Designing a Minibinder Against a Vibrio Cache Domain Protein

The target is the Cache 3/Cache 2 fusion domain-containing protein from Vibrio; the sequence shown may be only one of its domains.

Target sequence: KAGQPYYAQIKLYGERYITYYAPIKDATGKVAGLSFIGLPVDQATQTLFDTLEEIKWGDTGYTIIVDNDENNLGKYLLHPAKSGSDSSILEVADYNGHKPFGQIFEQSSGLIRYPFEYQGNVGEKYLVYTEVPGWNWKLLGGTFIKEVTKGSDTLLTLIA
Starting minibinder: MKITVIHPILQDLILNLVALFPQLDGPSITANLRNLKTGEEESLTIDLSDGSYSKEEIQEKLKEFKAEFEANADDDDEVEIELEIR

Every structure, contact and binding effect described here comes from computation, and none of it has been measured.

1. The first template is the starting design, whose placement on the target is uncertain, so the contacts of its residues are unknown. Ile3 lies in the binder's first strand. What happens with asparagine in place of Ile3, a polar side chain for a greasy one? Result: The edit is predicted to be harmful, and the template stays as it was. The mutant's pose is uncertain too, so no contact explains the drop. Asparagine's polarity may simply suit this strand poorly.

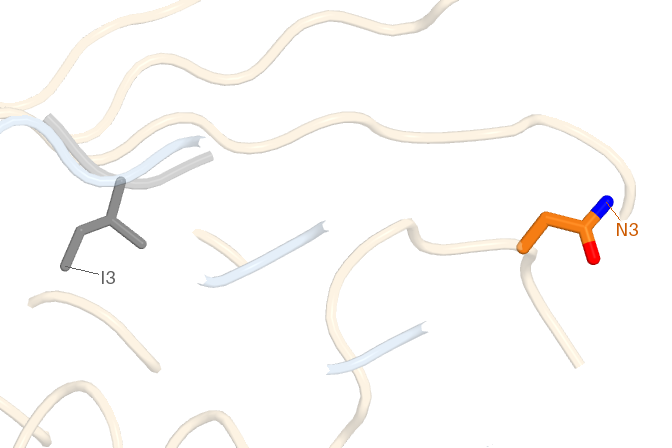
Asparagine in place of Ile3, with the old side chain in gray, the new one in orange and the old binder laid onto the new pose; no target residue is close enough to be drawn. Only one of the repeated predictions is pictured each time, with dashes for its possible hydrogen bonds; the text counts only contacts that most of the models share.

2. Three edits now arrive together: tryptophan in place of Met1 (strand 1), tyrosine in place of Leu17 (helix 1) and valine in place of Ile85 (strand 4). The template still gives no reliable contacts for any of them. Do two aromatic rings and a slightly smaller strand residue help? Result: The mutant ranks lower than the template, which is kept. Its own placement is unclear, and because the edits are made together, the blame cannot be assigned to any one of them.

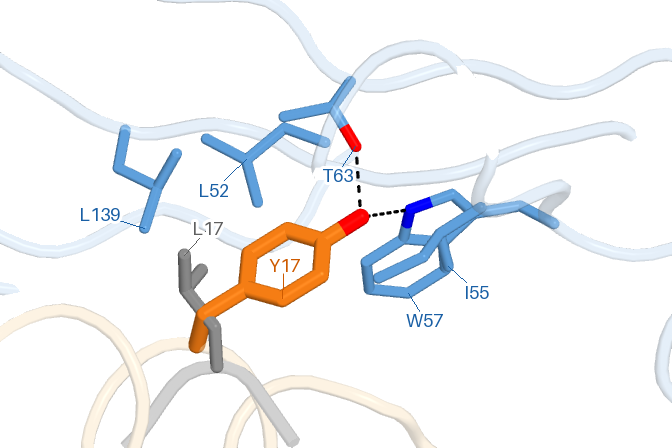
Tyrosine in place of Leu17, with the old binder laid onto the new pose, near the target's Leu52, Ile55, Trp57, Thr63 and Leu139.

3. Met1 is edited alone this time, with valine in place of Met1. Both side chains are hydrophobic, but valine is shorter. The old residue's contacts remain unknown. Does the trim matter? Result: The predicted effect is negative, and the edit is dropped. Valine may reach less far than methionine, though without a dependable pose that is only a guess.

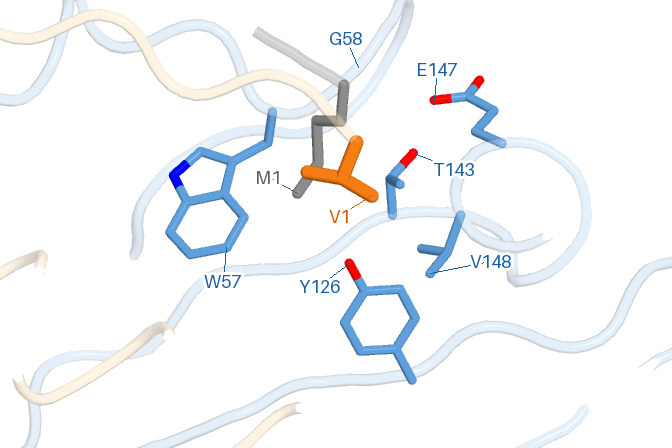
Valine in place of Met1, near the target's Trp57, Gly58, Tyr126, Thr143, Glu147 and Val148.

4. Pro22 sits in the loop after helix 1, and what it touches in the template cannot yet be said. How does the design respond to glutamate in place of Pro22, which swaps a rigid, uncharged residue for a flexible acid? Result: The edit is predicted to be harmless, neither gaining nor losing noticeably. The template is unchanged, and the uncertain pose offers no contacts to interpret.

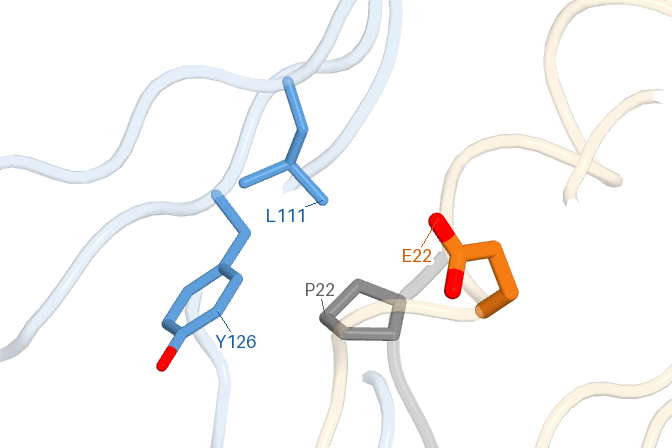
Glutamate in place of Pro22, near the target's Leu111 and Tyr126.

5. Leu10 is in the loop leading into helix 1, again without known contacts. Is isoleucine in place of Leu10, a swap between hydrophobic residues of equal size but different branching, noticed at all? Result: Hardly; the mutant ranks level with the template, which stays. The likeness of the two side chains is a plausible reason, although neither pose is clear enough to confirm it.

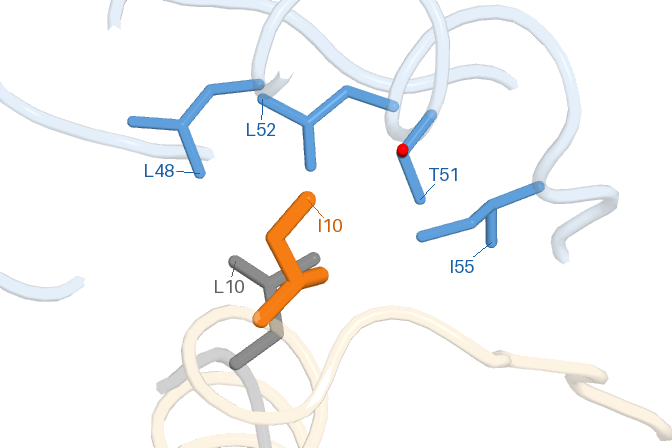
Isoleucine in place of Leu10, near the target's Leu48, Thr51, Leu52 and Ile55.

6. Back at the loop position 22, whose contacts in the template are still unsettled, the edit is glutamine in place of Pro22. It is about as large as the glutamate tried earlier but carries no charge. Does it behave the same way? Result: It does not: glutamine underperforms the template in silico and is not kept. Since glutamate was tolerated, losing proline cannot be the whole story, and the unclear pose leaves the difference unexplained.

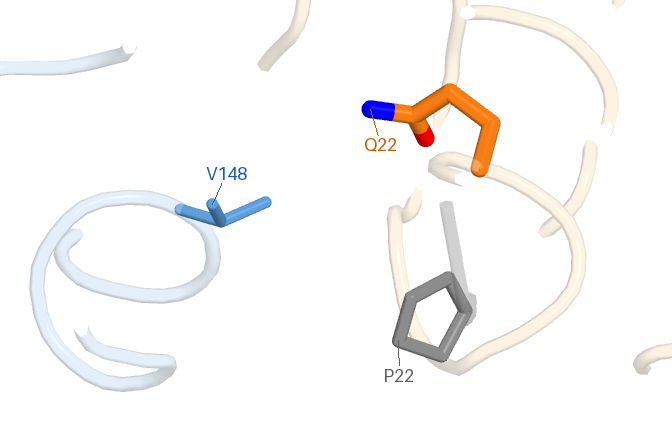
Glutamine in place of Pro22, with the old binder laid onto the new pose, near the target's Val148.

7. Met1 returns with a sharper change: aspartate in place of Met1, at the start of strand 1. A flexible hydrophobic side chain becomes a short, negatively charged one, and the template still cannot show what the methionine meets. What follows? Result: The predicted effect is negative, so methionine stays. A charge may be unwelcome here, but the mutant has no dependable contacts to support the idea.

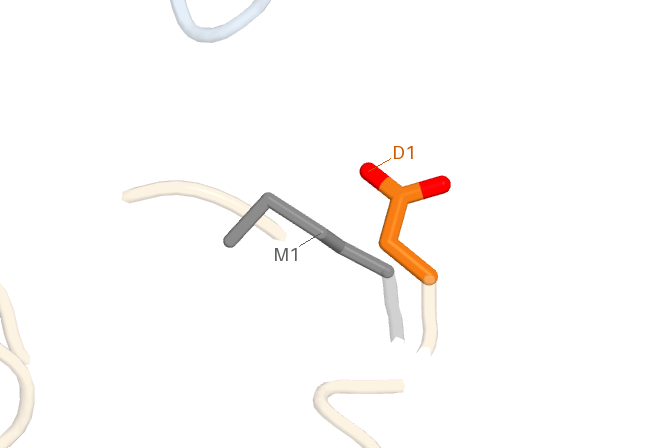
Aspartate in place of Met1, with the old binder laid onto the new pose; no target residue is close enough to be drawn.

8. Leu20 lies near the end of helix 1, its partners on the target not yet known. Can the position accept aspartate in place of Leu20, an acid where there was a hydrophobic side chain? Result: The edit is predicted to be harmful, and the template is retained. Leucine's greasy bulk is probably missed, though the pose is too uncertain to show where.

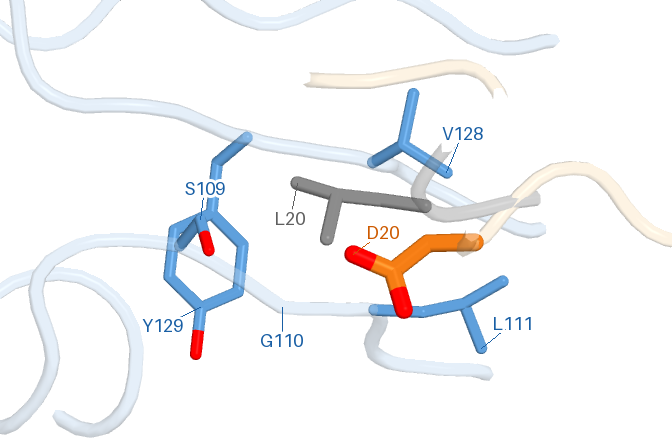
Aspartate in place of Leu20, near the target's Ser109, Gly110, Leu111, Val128 and Tyr129.

9. A gentler edit at the same helix position is isoleucine in place of Leu20. It keeps the size and the hydrophobic character and changes only the branching; the old contacts are as unclear as before. Is that enough to preserve the design? Result: No, this mutant also ranks lower, and leucine remains. Side-chain shape may therefore matter here as well as polarity, but no reliable contact shows how.

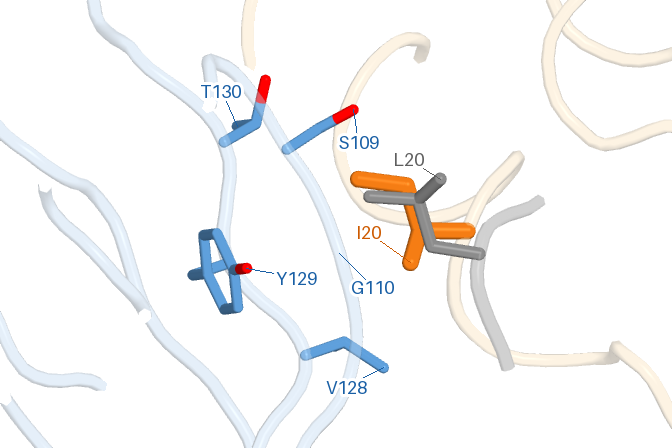
Isoleucine in place of Leu20, near the target's Ser109, Gly110, Val128, Tyr129 and Thr130.

10. The next mutant combines glutamine in place of Leu13 (helix 1), glutamate in place of Leu24 (loop) and tyrosine in place of Lys55 (helix 2). None of the old residues has a known contact. Do two polar replacements and an added aromatic ring help or hurt? Result: The mutant outperforms the template in silico, and all three edits are carried forward. Gln13 now rests against the target's Thr130, a reasonable polar pairing, while Glu24 and Tyr55 make no lasting contact with the target. The edits were not separated, so the gain belongs to the trio.

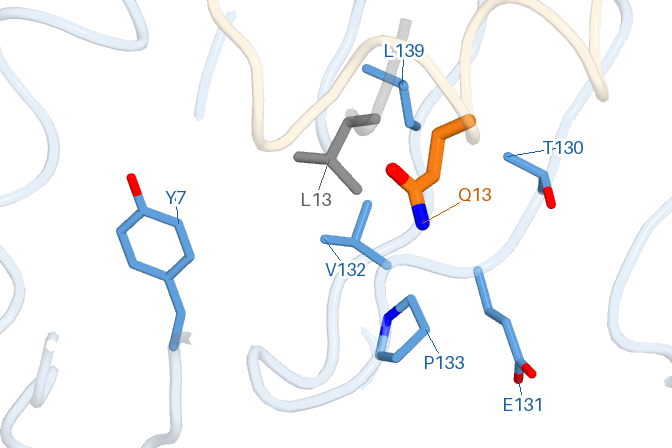
Glutamine in place of Leu13, near the target's Tyr7, Thr130, Glu131, Val132, Pro133 and Leu139.

11. The new template has a clearer pose, in which Pro22 packs against the target's Leu111 and Tyr126. Glutamate in place of Pro22 was harmless on the starting design. Is it still? Result: Here it is predicted to be harmful, and proline is kept. The mutant no longer settles into a clear pose. Glutamate's charge may fit poorly beside a leucine and a tyrosine ring, a cost that could depend on the rest of the design.

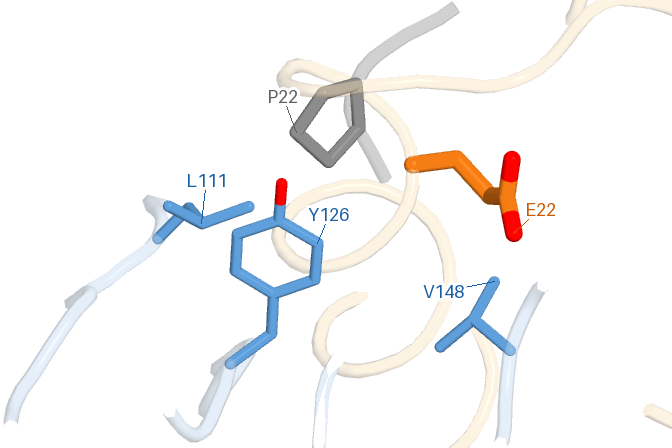
Glutamate in place of Pro22, with the mutant laid onto the earlier pose, near the target's Leu111, Tyr126 and Val148.

12. Gly26, in the same loop, has no lasting contact with the target. What does isoleucine in place of Gly26 do, giving a bare position a hydrophobic side chain? Result: The predicted effect is strongly positive, and Ile26 joins the template. Yet the new side chain only grazes the target's Val148. That hydrophobic touch is sensible but seems too small to explain so large a gain.

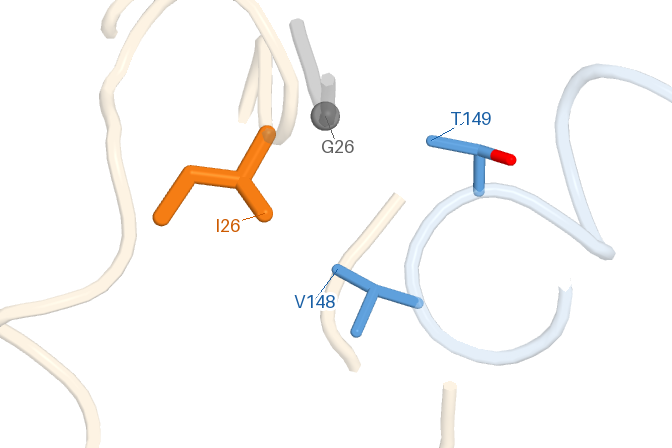
Isoleucine in place of Gly26, near the target's Val148 and Thr149.

13. In the template, Leu17 of helix 1 packs against the target's Trp57, Val128, Tyr129, Thr130 and Leu139. How much depends on it, if the edit is glycine in place of Leu17? Result: A great deal, it seems: the mutant ranks far lower, its pose is no longer clear, and leucine stays. Glycine has no side chain to fill that space, which probably accounts for much of the loss.

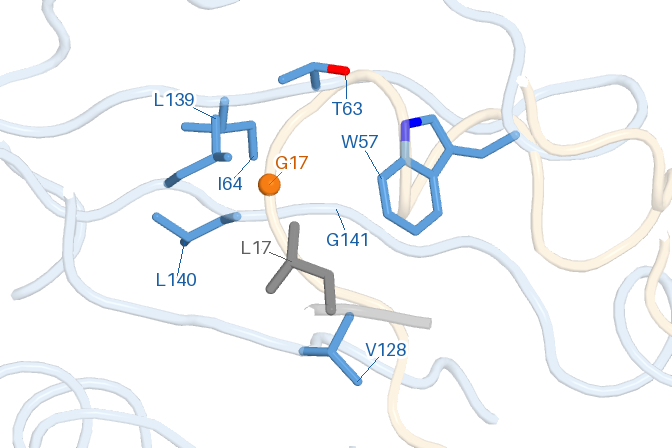
Glycine in place of Leu17, with the mutant laid onto the earlier pose, near the target's Trp57, Thr63, Ile64, Val128, Leu139, Leu140 and Gly141.

14. Asp25, in the loop beside Ile26, both hydrogen-bonds to and packs on the target's Tyr126. What does glycine in place of Asp25 do? Result: The edit is predicted to be very harmful, and aspartate is kept. Gly25 merely brushes the target's Thr149. Ile26 now packs on Val148, but that does not make up the difference. The lost hydrogen bond to Tyr126 is a likely cause.

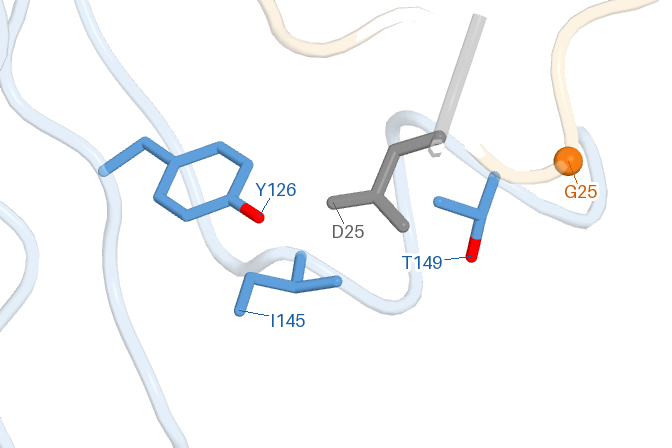
Glycine in place of Asp25, near the target's Tyr126, Ile145 and Thr149.

15. Another trio: glutamate in place of Leu20 (helix 1), alanine in place of Phe21 (loop) and methionine in place of Arg86 (strand 4). Leu20 packs on the target's Gly110 and Val128; Phe21 packs on Trp57, Tyr126, Val128 and Val148; Arg86 only skims Ser152 and Leu155. Can the design absorb all three? Result: The mutant falls far below the template, which is unchanged, and its pose becomes unclear. Losing hydrophobic bulk at 20 and 21 is a plausible cause, but the edits cannot be told apart.

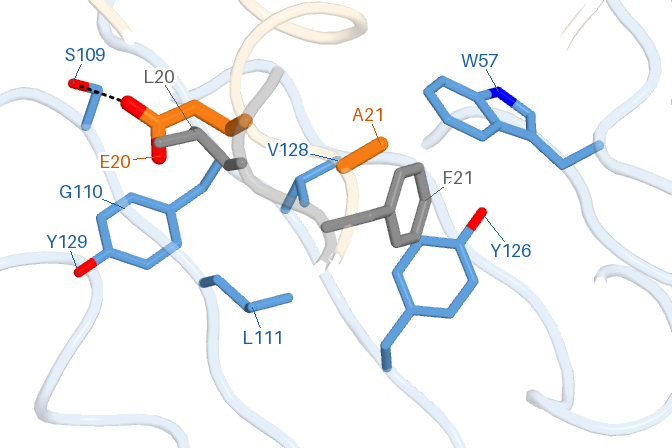
Glutamate in place of Leu20 and alanine in place of Phe21, near the target's Trp57, Ser109, Gly110, Leu111, Tyr126, Val128 and Tyr129.

16. Leu10 now has visible partners, packing on the target's Leu48 and Leu52. Isoleucine was harmless here on the starting design; what of asparagine in place of Leu10? Result: It is predicted to be very harmful, and leucine remains. No clear pose survives. A polar side chain is a poor match for two leucines, which would fit both outcomes at this position.

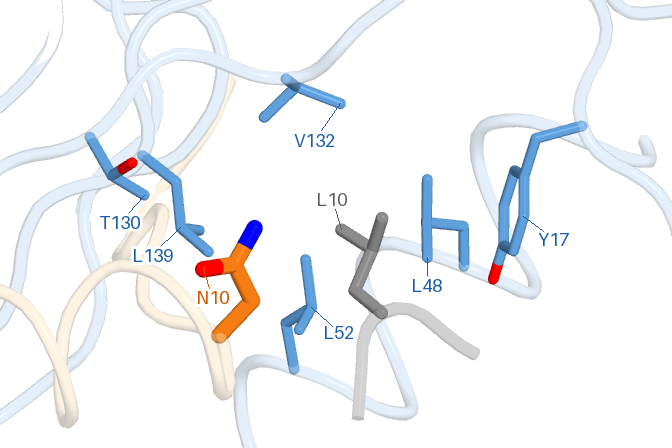
Asparagine in place of Leu10, with the mutant laid onto the earlier pose, near the target's Tyr17, Leu48, Leu52, Thr130, Val132 and Leu139.

17. Lys2, in strand 1, meets the target through a hydrogen bond between its backbone and that of Gly58. Does aspartate in place of Lys2, which reverses the side chain's charge, disturb this? Result: The mutant ranks lower, and lysine stays. The binder shifts, Asp2 has no lasting contact, and Met1 leaves the target's Trp57, Gly58 and Val148. New packing by Leu10 on Val132, Gln11 on Ala160 and Ile14 on Leu156 does not compensate. The charge reversal may unsettle the pose, but the contacts do not show how.

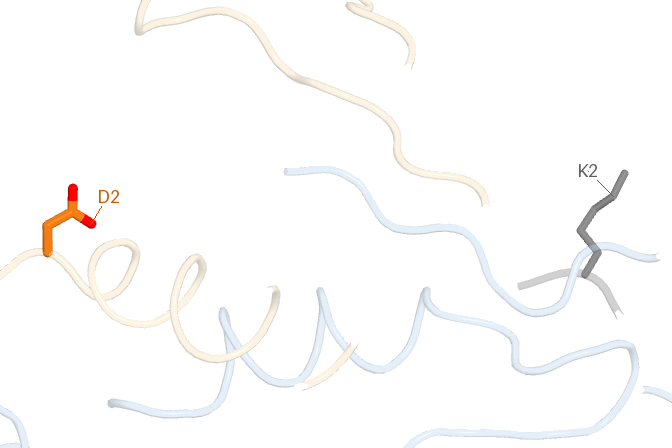
Aspartate in place of Lys2, with the old binder laid onto the new pose; no target residue is close enough to be drawn.

18. Val5, also in strand 1, packs on the target's Ile55. Is there room for tyrosine in place of Val5, a much larger aromatic side chain? Result: The edit is predicted to be helpful and enters the template. Tyr5 packs on Thr51 and Leu52 as well as Ile55, and Leu10 gains contact with Val132. The larger ring probably covers more of the target's surface.

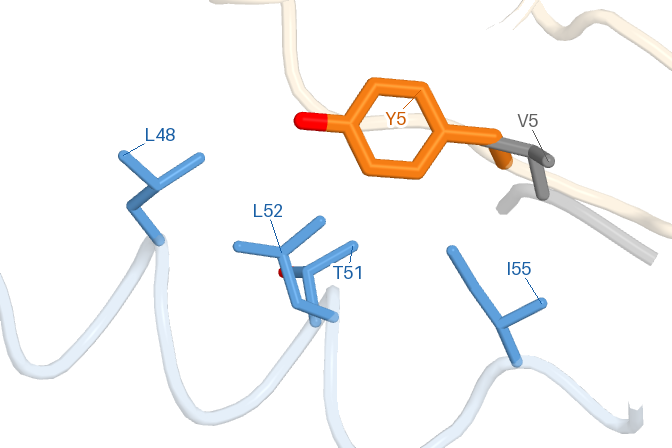
Tyrosine in place of Val5, near the target's Leu48, Thr51, Leu52 and Ile55.

The last template is the best design overall, and it ranks far higher in silico than the starting one. It carries Tyr5, Gln13, Glu24, Ile26 and Tyr55, and its predicted pose is clear.

Final design: MKITYIHPILQDQILNLVALFPQEDIPSITANLRNLKTGEEESLTIDLSDGSYSYEEIQEKLKEFKAEFEANADDDDEVEIELEIR

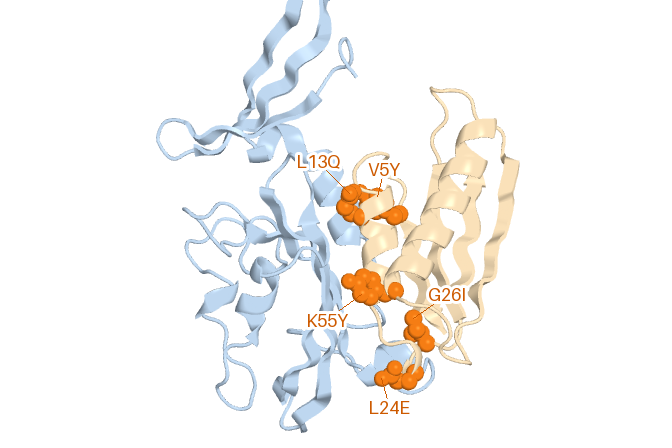
The whole final complex, with the target in pale blue, the binder in pale orange and the changed side chains at positions 5, 13, 24, 26 and 55 as orange spheres.

What does this target want from a binder? The predictions favor a largely hydrophobic face with a few polar contacts. On strand 1, Met1 packs on the target's Trp57 and Gly58, and neither valine nor aspartate replaces it well. Ile3 packs on Ile55 and Trp57, and asparagine is disfavored there. A broad aromatic side chain at position 5 suits Thr51, Leu52 and Ile55.

Position 10 calls for a hydrophobic side chain against Leu48 and Val132; asparagine is heavily penalized. Leu17 fills a central place among Trp57, Val128, Tyr129, Thr130 and Leu139, and should not be cut back to glycine. Leu20, against Ser109, Gly110 and Val128, is best left as leucine, since even isoleucine ranks lower. Phe21 packs on Trp57, Tyr126, Val128 and Val148, so keeping its bulk looks prudent, though it was only tested alongside other edits.

Around Tyr126, the predictions favor proline at 22, with glutamate's effect depending on the template, and aspartate at 25 for its hydrogen bond. Isoleucine at 26 is strongly favored over glycine for reasons the contacts leave open. Glutamine at 13 sits well by Thr130, but its share of the credit is unknown. Above all, avoid stripping away side chains or placing polar ones where the binder meets the target's hydrophobic surface.